# A nanobody against a DUF4325 domain-containing protein

The target is a DUF4325 domain-containing protein from Oceanospirillaceae.

Target sequence: MKTYKMQEIFGIVCGDGTKALTFLKDCVLPSLQEKNSTVFDFEGVRVLSSSFSNALFGNLIINEGKSALTQIRFVNTSSLVQSEIKSGITLGLSKHSMKWHSEAITA

Starting nanobody, numbered sequentially like the target: QVKLEESGGGLVQAGGSLRLSCAASGSTFGLIIMGWFRQAPGKEREFVADIMTRSGITYYADSVKGRFTIYRDNYKNTVYLQMNSLKPEDTAVYYCNAYDLDRLLYYWGQGTQVTVSS

In silico complex, binder last:
Amino acid sequence: MKTYKMQEIFGIVCGDGTKALTFLKDCVLPSLQEKNSTVFDFEGVRVLSSSFSNALFGNLIINEGKSALTQIRFVNTSSLVQSEIKSGITLGLSKHSMKWHSEAITA
Amino acid sequence: QVKLEESGGGLVQAGGSLRLSCAASGSTFGLIIMGWFRQAPGKEREFVADIMTRSGITYYADSVKGRFTIYRDNYKNTVYLQMNSLKPEDTAVYYCNAYDLDRLLYYWGQGTQVTVSS
């Protein structure tokens, strides 16, 4: 199990989508591809921007498919942070459906 | 807040059929994916099939394509897995699951045993 303390990594405001993409590629995707459970801990994060959430969570689903949702959890999220996570997940699921209608995600 | 209850498992001969049911109860509004995973003894849990509840789009593992069909009754918050042409390799505990977008997590049922004999 791998836990990312998002405030420690990105600060009180998670707003930089470029940093989110780098984090996804360097840390999150390798861990998920080795079938590690992943926790995103948002304790202390006050703002999560749409660009950050789309870049991290939208692309997570696009790259790994919706089955990745069985490996990830979100904790210590405010209602505002939850709303942005939901938006990013929704975007990823929408693009996943359009690209891979005929393909089941490998377990 | 969400509870998933599986039913329909049992013993069946190879080539036979079973239909699994999974009824969701509680606060089901946020459930956007419902589906099935299975786990054989000594193996990792593997994806079988799921359905996107809003669009109705379905996905299947390669090992079950053409033999299994997933469908949903929106009015009863129930998902079904019709399993045809069963093989001994399909023997496993079948777990219903559902992704709750409002809570950002999967809910899991307790599982139902499916045993396919030669």

All structures and effects on binding described here come from computational prediction, and none is measured.

## CDR3 and the target's helices

If we introduce Y99H and D102G into the starting nanobody, our incumbent, we see much looser predicted binding. In the incumbent, Y99 rests on target L69 and D102 forms a salt bridge with target K86. Histidine offers leucine a smaller, more polar ring, and glycine cannot pair with a charge. The candidate has no reliable pose, and either mutation could be responsible.

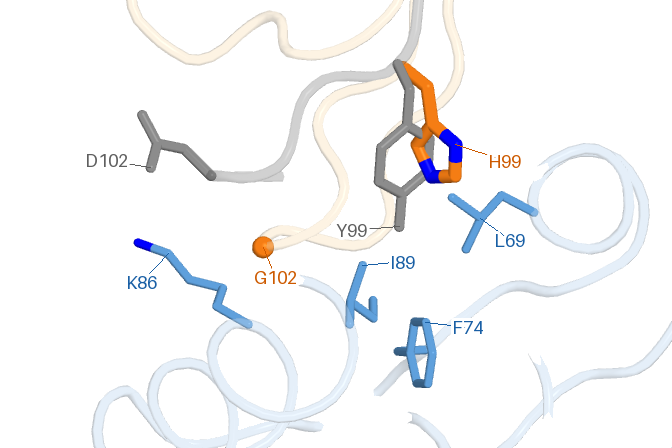
Y99H and D102G overlaid on the incumbent's pose near target L69, K86 and I89, with old side chains gray, new ones orange and target residues blue. Dashes in these pictures mark polar contacts in a single prediction; the discussion ignores those that don't recur across predictions.

It would seem that L101E with Y106R leaves predicted affinity far lower. Binder L101 lies against target K86 and I89, and binder Y106 against target L69 and T70. Both mutations bring charge to largely nonpolar contacts, which may explain why the model finds no convincing placement.

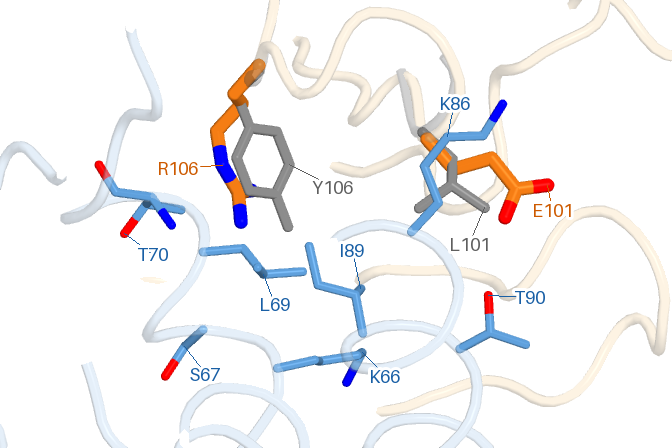
L101E and Y106R overlaid on the incumbent's pose near target L69, T70, K86 and I89.

The Y99P and L104F candidate is dropped, as it is predicted to bind far worse. Proline removes the ring that meets target L69 and constrains the backbone. Phenylalanine may be too bulky for the place L104 occupies among target F74, Q82, I85 and K86. With the pose uncertain, both explanations are tentative.

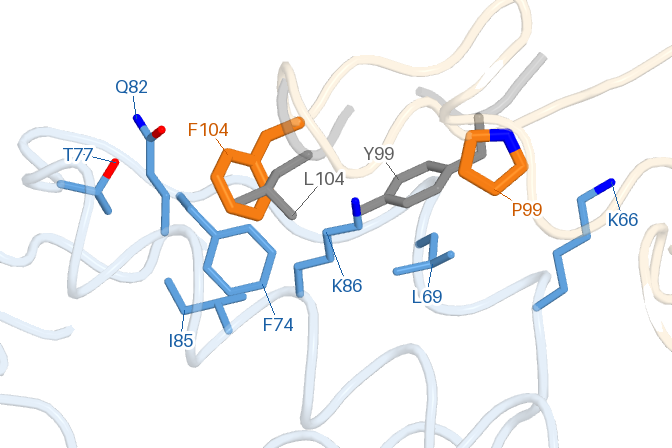
L104F and Y99P with target L69, F74, Q82, I85 and K86.

Computed against the incumbent, N97Y with L101S is strongly negative for binding. Binder N97 only grazes target T70 and may have little room for a ring, while serine is too short and polar to replace L101 against target K86 and I89. No dependable pose emerges.

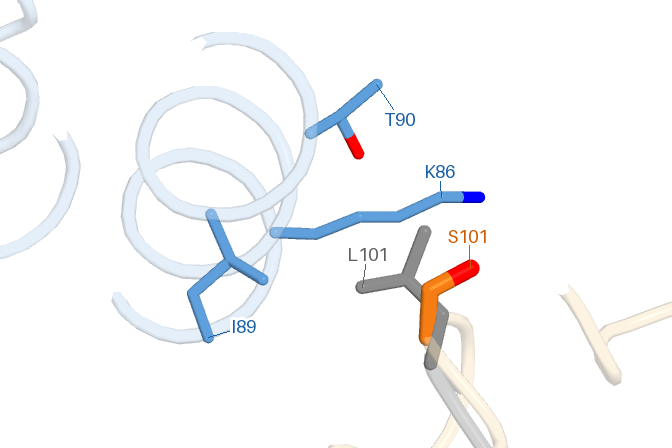
L101S with target K86, I89 and T90.

The candidate carrying R54K and Y106F engages the target less strongly in the model than the incumbent does. Binder position 54 makes no lasting contact as either residue, and F106 still covers target L69 and T70. Binder D50 gains packing on target K66, while binder L104 loses target Q82. These small shifts do not clearly explain the decline.

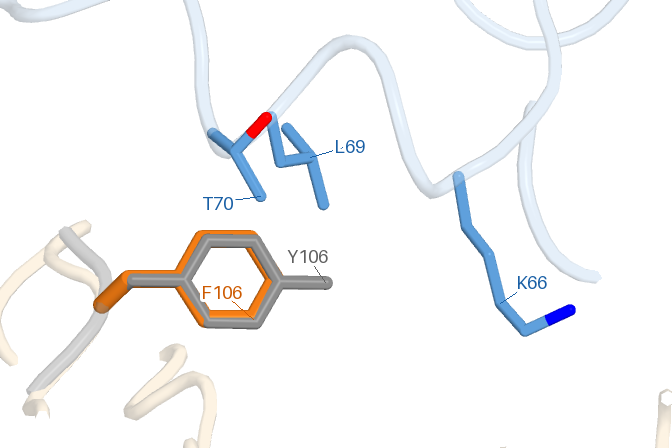
Y106F with target K66, L69 and T70.

## CDR2, CDR3 and the surface around target K66

The G30S and T58I mutations are predicted to help binding, and this candidate becomes the incumbent. Binder position 30 stays off the target, while I58 brushes target A104, where threonine had no stable contact. Elsewhere, binder L105 gains target R73 and binder L104 loses target Q82. Added nonpolar contact may contribute, but neither mutation can be credited alone.

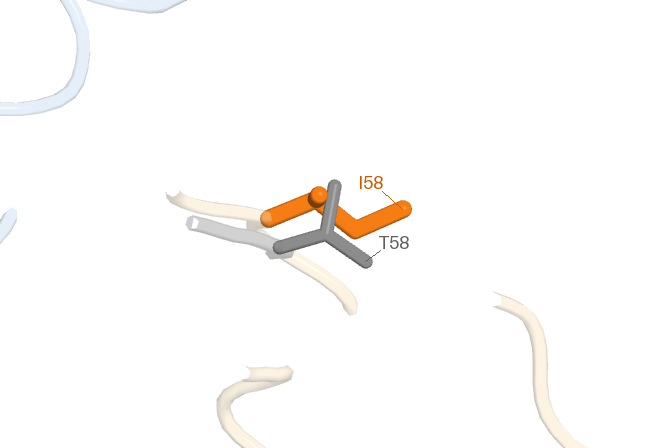
T58I, with no target residue close enough to be drawn.

If we introduce D50Q and L105D into this new incumbent, predicted binding loosens sharply. Neutral glutamine cannot keep the salt bridge from binder D50 to target K66. Aspartate might in principle pair with target R73, but it gives up the leucine that packs there, and the candidate finds no trustworthy pose.

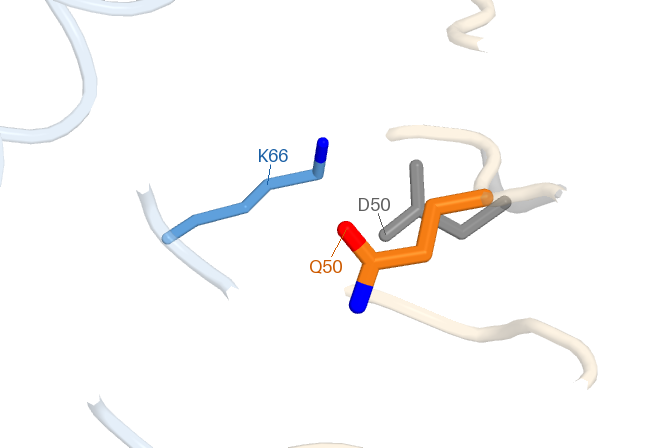
D50Q overlaid on the incumbent's pose beside target K66.

D50Q with Y99L appears to leave computed affinity far lower. The charge facing target K66 is again removed, and a leucine replaces the ring on target L69. Staying hydrophobic at binder position 99 does not secure a pose here, though the loss of D50 could account for that by itself.

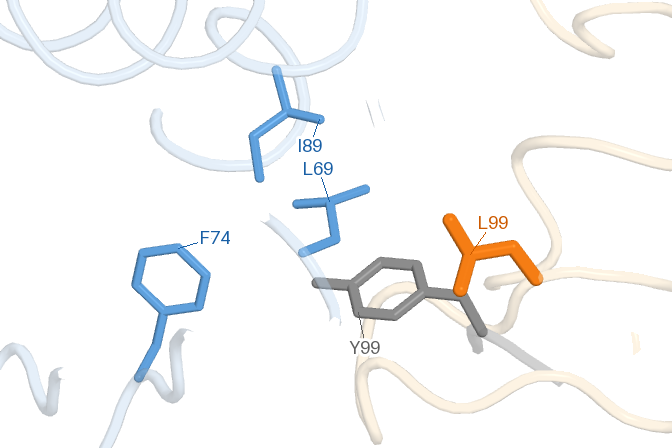
Y99L with target L69, F74 and I89.

The I57F and Y99R candidate is set aside, with far worse predicted binding and no settled pose. Binder I57 makes only glancing contact with target S97, whereas Y99 sits firmly on target L69. Arginine is a poor match for that leucine and is the likelier cause, although crowding by phenylalanine remains possible.

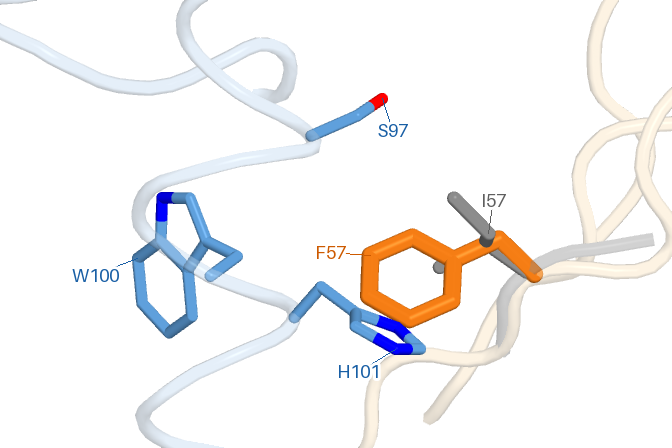
I57F overlaid on the incumbent's pose near target S97, W100 and H101.

Compared with the incumbent, D50T with N97P computes as strongly unfavorable for binding. Threonine offers target K66 no countercharge, and proline, replacing a slight contact with target T70, may distort the base of CDR3. The model cannot place this candidate with confidence.

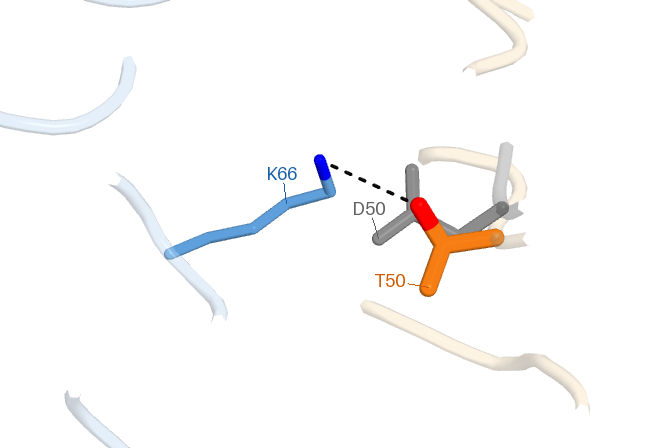
D50T beside target K66.

With M52S and Y59H, the nanobody is predicted to engage the target far less strongly. Binder M52 packs against target K66 and L93, but serine keeps neither contact. Binder Y59 lies against target K66, S97 and W100 and hydrogen-bonds to the side chain and backbone of S97, whereas histidine retains only W100. Binder L104 and L105 also lose target K86 and R73, respectively. The shorter side chains probably cannot span this surface.

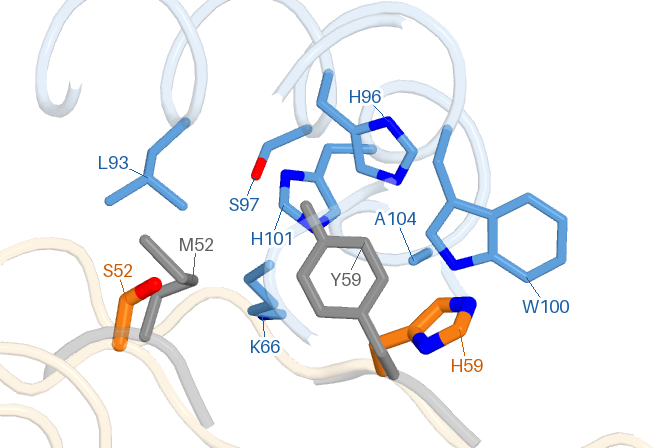
Y59H and M52S with target K66, L93, S97 and W100.

The D50Y and L104Y mutations badly hurt predicted binding, leaving no credible pose. One replaces the salt bridge to target K66 with a bulky neutral ring. The other brings a larger, hydroxyl-bearing side chain against target F74, I85 and K86. As with L104F, crowding is plausible but unproven.

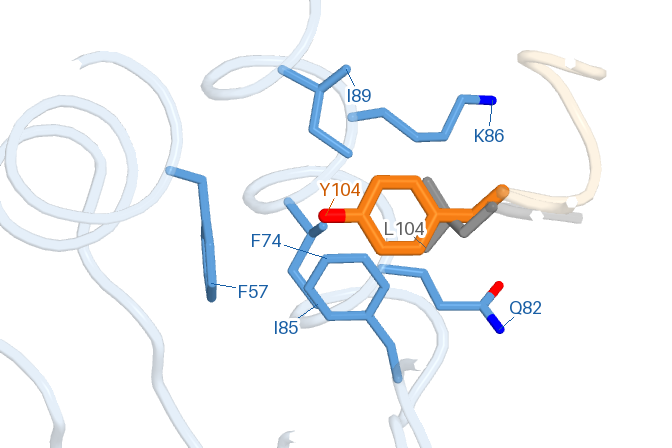
L104Y overlaid on the incumbent's pose near target F74, I85, K86 and I89.

## The rim of the interface

If we introduce M34E and M52L, predicted binding tightens, and the candidate becomes the incumbent. Binder position 34 has no sustained target contact before or after. L52 keeps target K66 but lets go of L93, while binder Y59 gains packing and a hydrogen bond with target H96. Binder I33 and L104 lose target K66 and K86, respectively. Unlike serine, leucine preserves a nonpolar surface against the lysine and may let Y59 settle better, though M34E could also contribute.

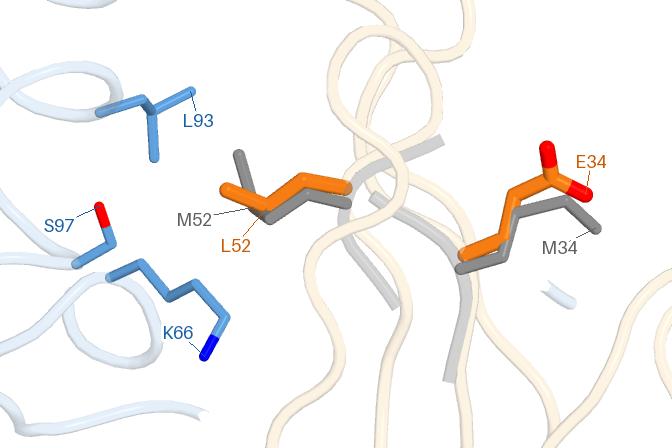
M52L and M34E with target K66, L93 and S97.

It would seem that R103A with L105R leaves modelled affinity far lower. Binder position 103 is off the target either way, but R105 loses the leucine's contact with target R73, perhaps because like charges repel. Binder I33 regains target K66, yet binder Y59 loses its hydrogen bonds to target H96 and the S97 backbone, along with its packing on S97.

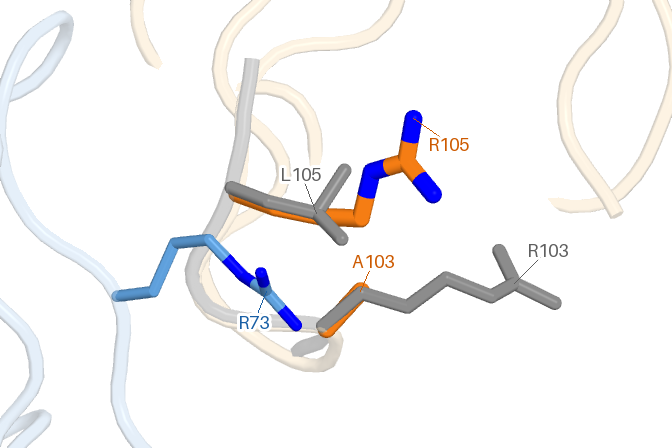
L105R and R103A with target R73.

The I32V and R103A candidate is kept as the incumbent, since it is predicted to bind better. Binder V32 skims target L93 just as isoleucine did, and A103 makes no persistent contact. Binder I33 returns to target K66, and binder Y59 trades packing on target S97 for W100, so the gain may be indirect. Because R103A is tolerated here, L105R is the likelier cause of the previous loss.

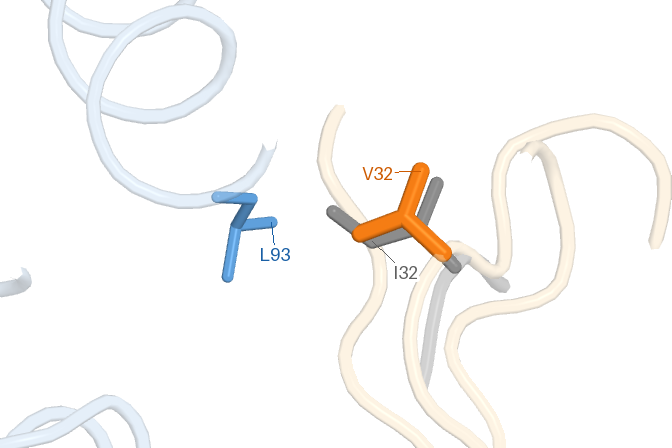
I32V beside target L93.

## CDR3 at target T70 and K86

Computed against this incumbent, L101F with Y106K is strongly negative for binding, and the pose is unresolved. Phenylalanine preserves hydrophobicity against target K86 and I89 but changes the shape. Lysine, like arginine earlier, puts a flexible, charged side chain where a ring covered target L69 and T70.

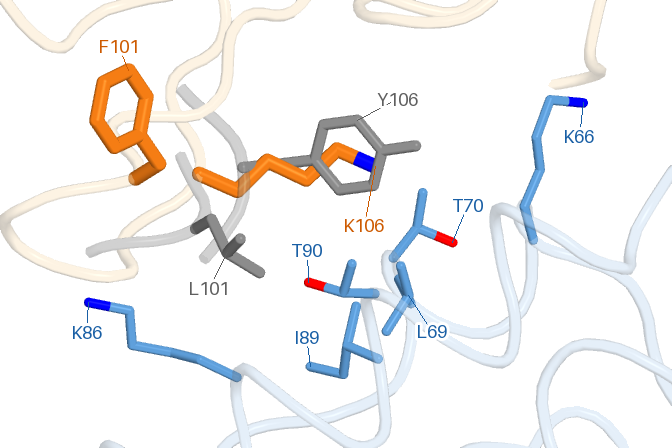
Y106K and L101F overlaid on the incumbent's pose near target L69, T70, K86 and I89.

The D102G and Y106N candidate engages the target less strongly in the prediction than the incumbent does. At target K86, a hydrogen bond from the glycine backbone replaces the salt bridge. N106 still touches target T70 but exchanges packing on L69 for a hydrogen bond to its backbone. Binder F37, Y60 and L104 gain target S67, I105 and K86, respectively, while Y60 loses target E103, Y99 loses target I89, and Y59 loses its bond to the target S97 backbone. The new contacts apparently do not repay the losses. Still, a pose survives without D102, which points toward Y99H as the greater problem in the first candidate.

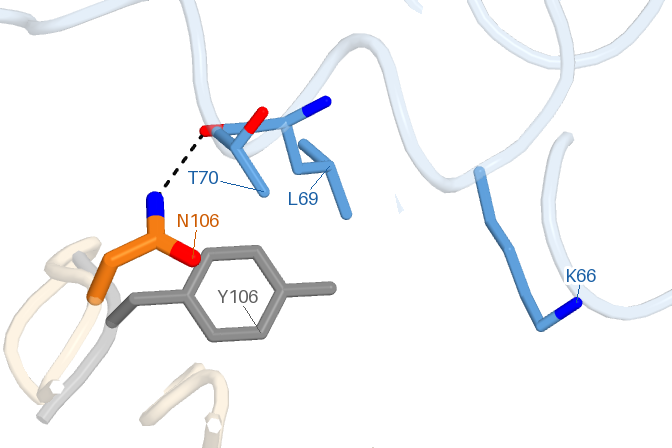
Y106N with target K66, L69 and T70.

## The whole interface

The best design carries G30S, I32V, M34E, M52L, T58I and R103A. Its predicted binding is far better than that of the starting nanobody, and its interface is modelled with confidence.

Final sequence: QVKLEESGGGLVQAGGSLRLSCAASGSTFSLVIEGWFRQAPGKEREFVADILTRSGIIYYADSVKGRFTIYRDNYKNTVYLQMNSLKPEDTAVYYCNAYDLDALLYYWGQGTQVTVSS

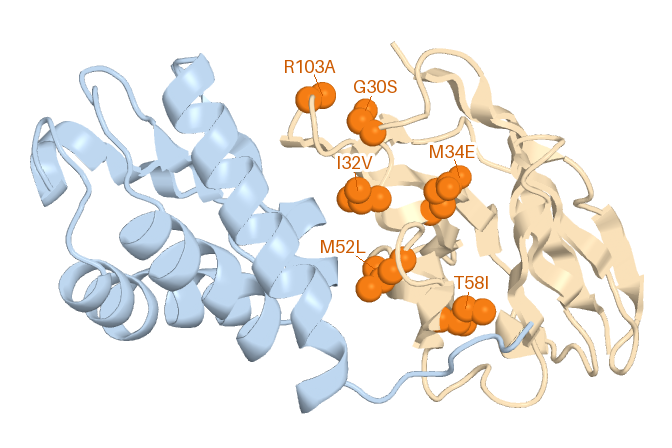
The final complex, with the target pale blue, the binder pale orange and side chains that differ from the start shown as orange spheres.

Because every candidate pairs mutations, preferences at single positions are inferences. Around target K66, the predictions favor an acidic D50 for the charged tip, with nonpolar I33 and L52 alongside. They favor a tyrosine at binder position 59, which reaches from target K66 to H96, W100, H101 and S102 and hydrogen-bonds to H96 and the S97 backbone. Next to it, binder I58 packs on target E103 and I105 and forms a backbone hydrogen bond with E103.

Around target L69 and T70, the predictions favor aromatic side chains: binder Y99 and Y106, supported by framework F37 and W108. Leucines suit binder position 101, against target K86 and I89, and position 104, against target F74 and I85, while binder D102 supplies the countercharge to target K86.

The changes to avoid are removing either aspartate, replacing Y99 or Y106, shortening the side chains at 52 and 59 together, enlarging L101 or L104, and placing charge at 101 or 105. Proline or a bulky ring at binder position 97 also looks unpromising. The predicted gains come from retaining the central contacts and adjusting the residues around them.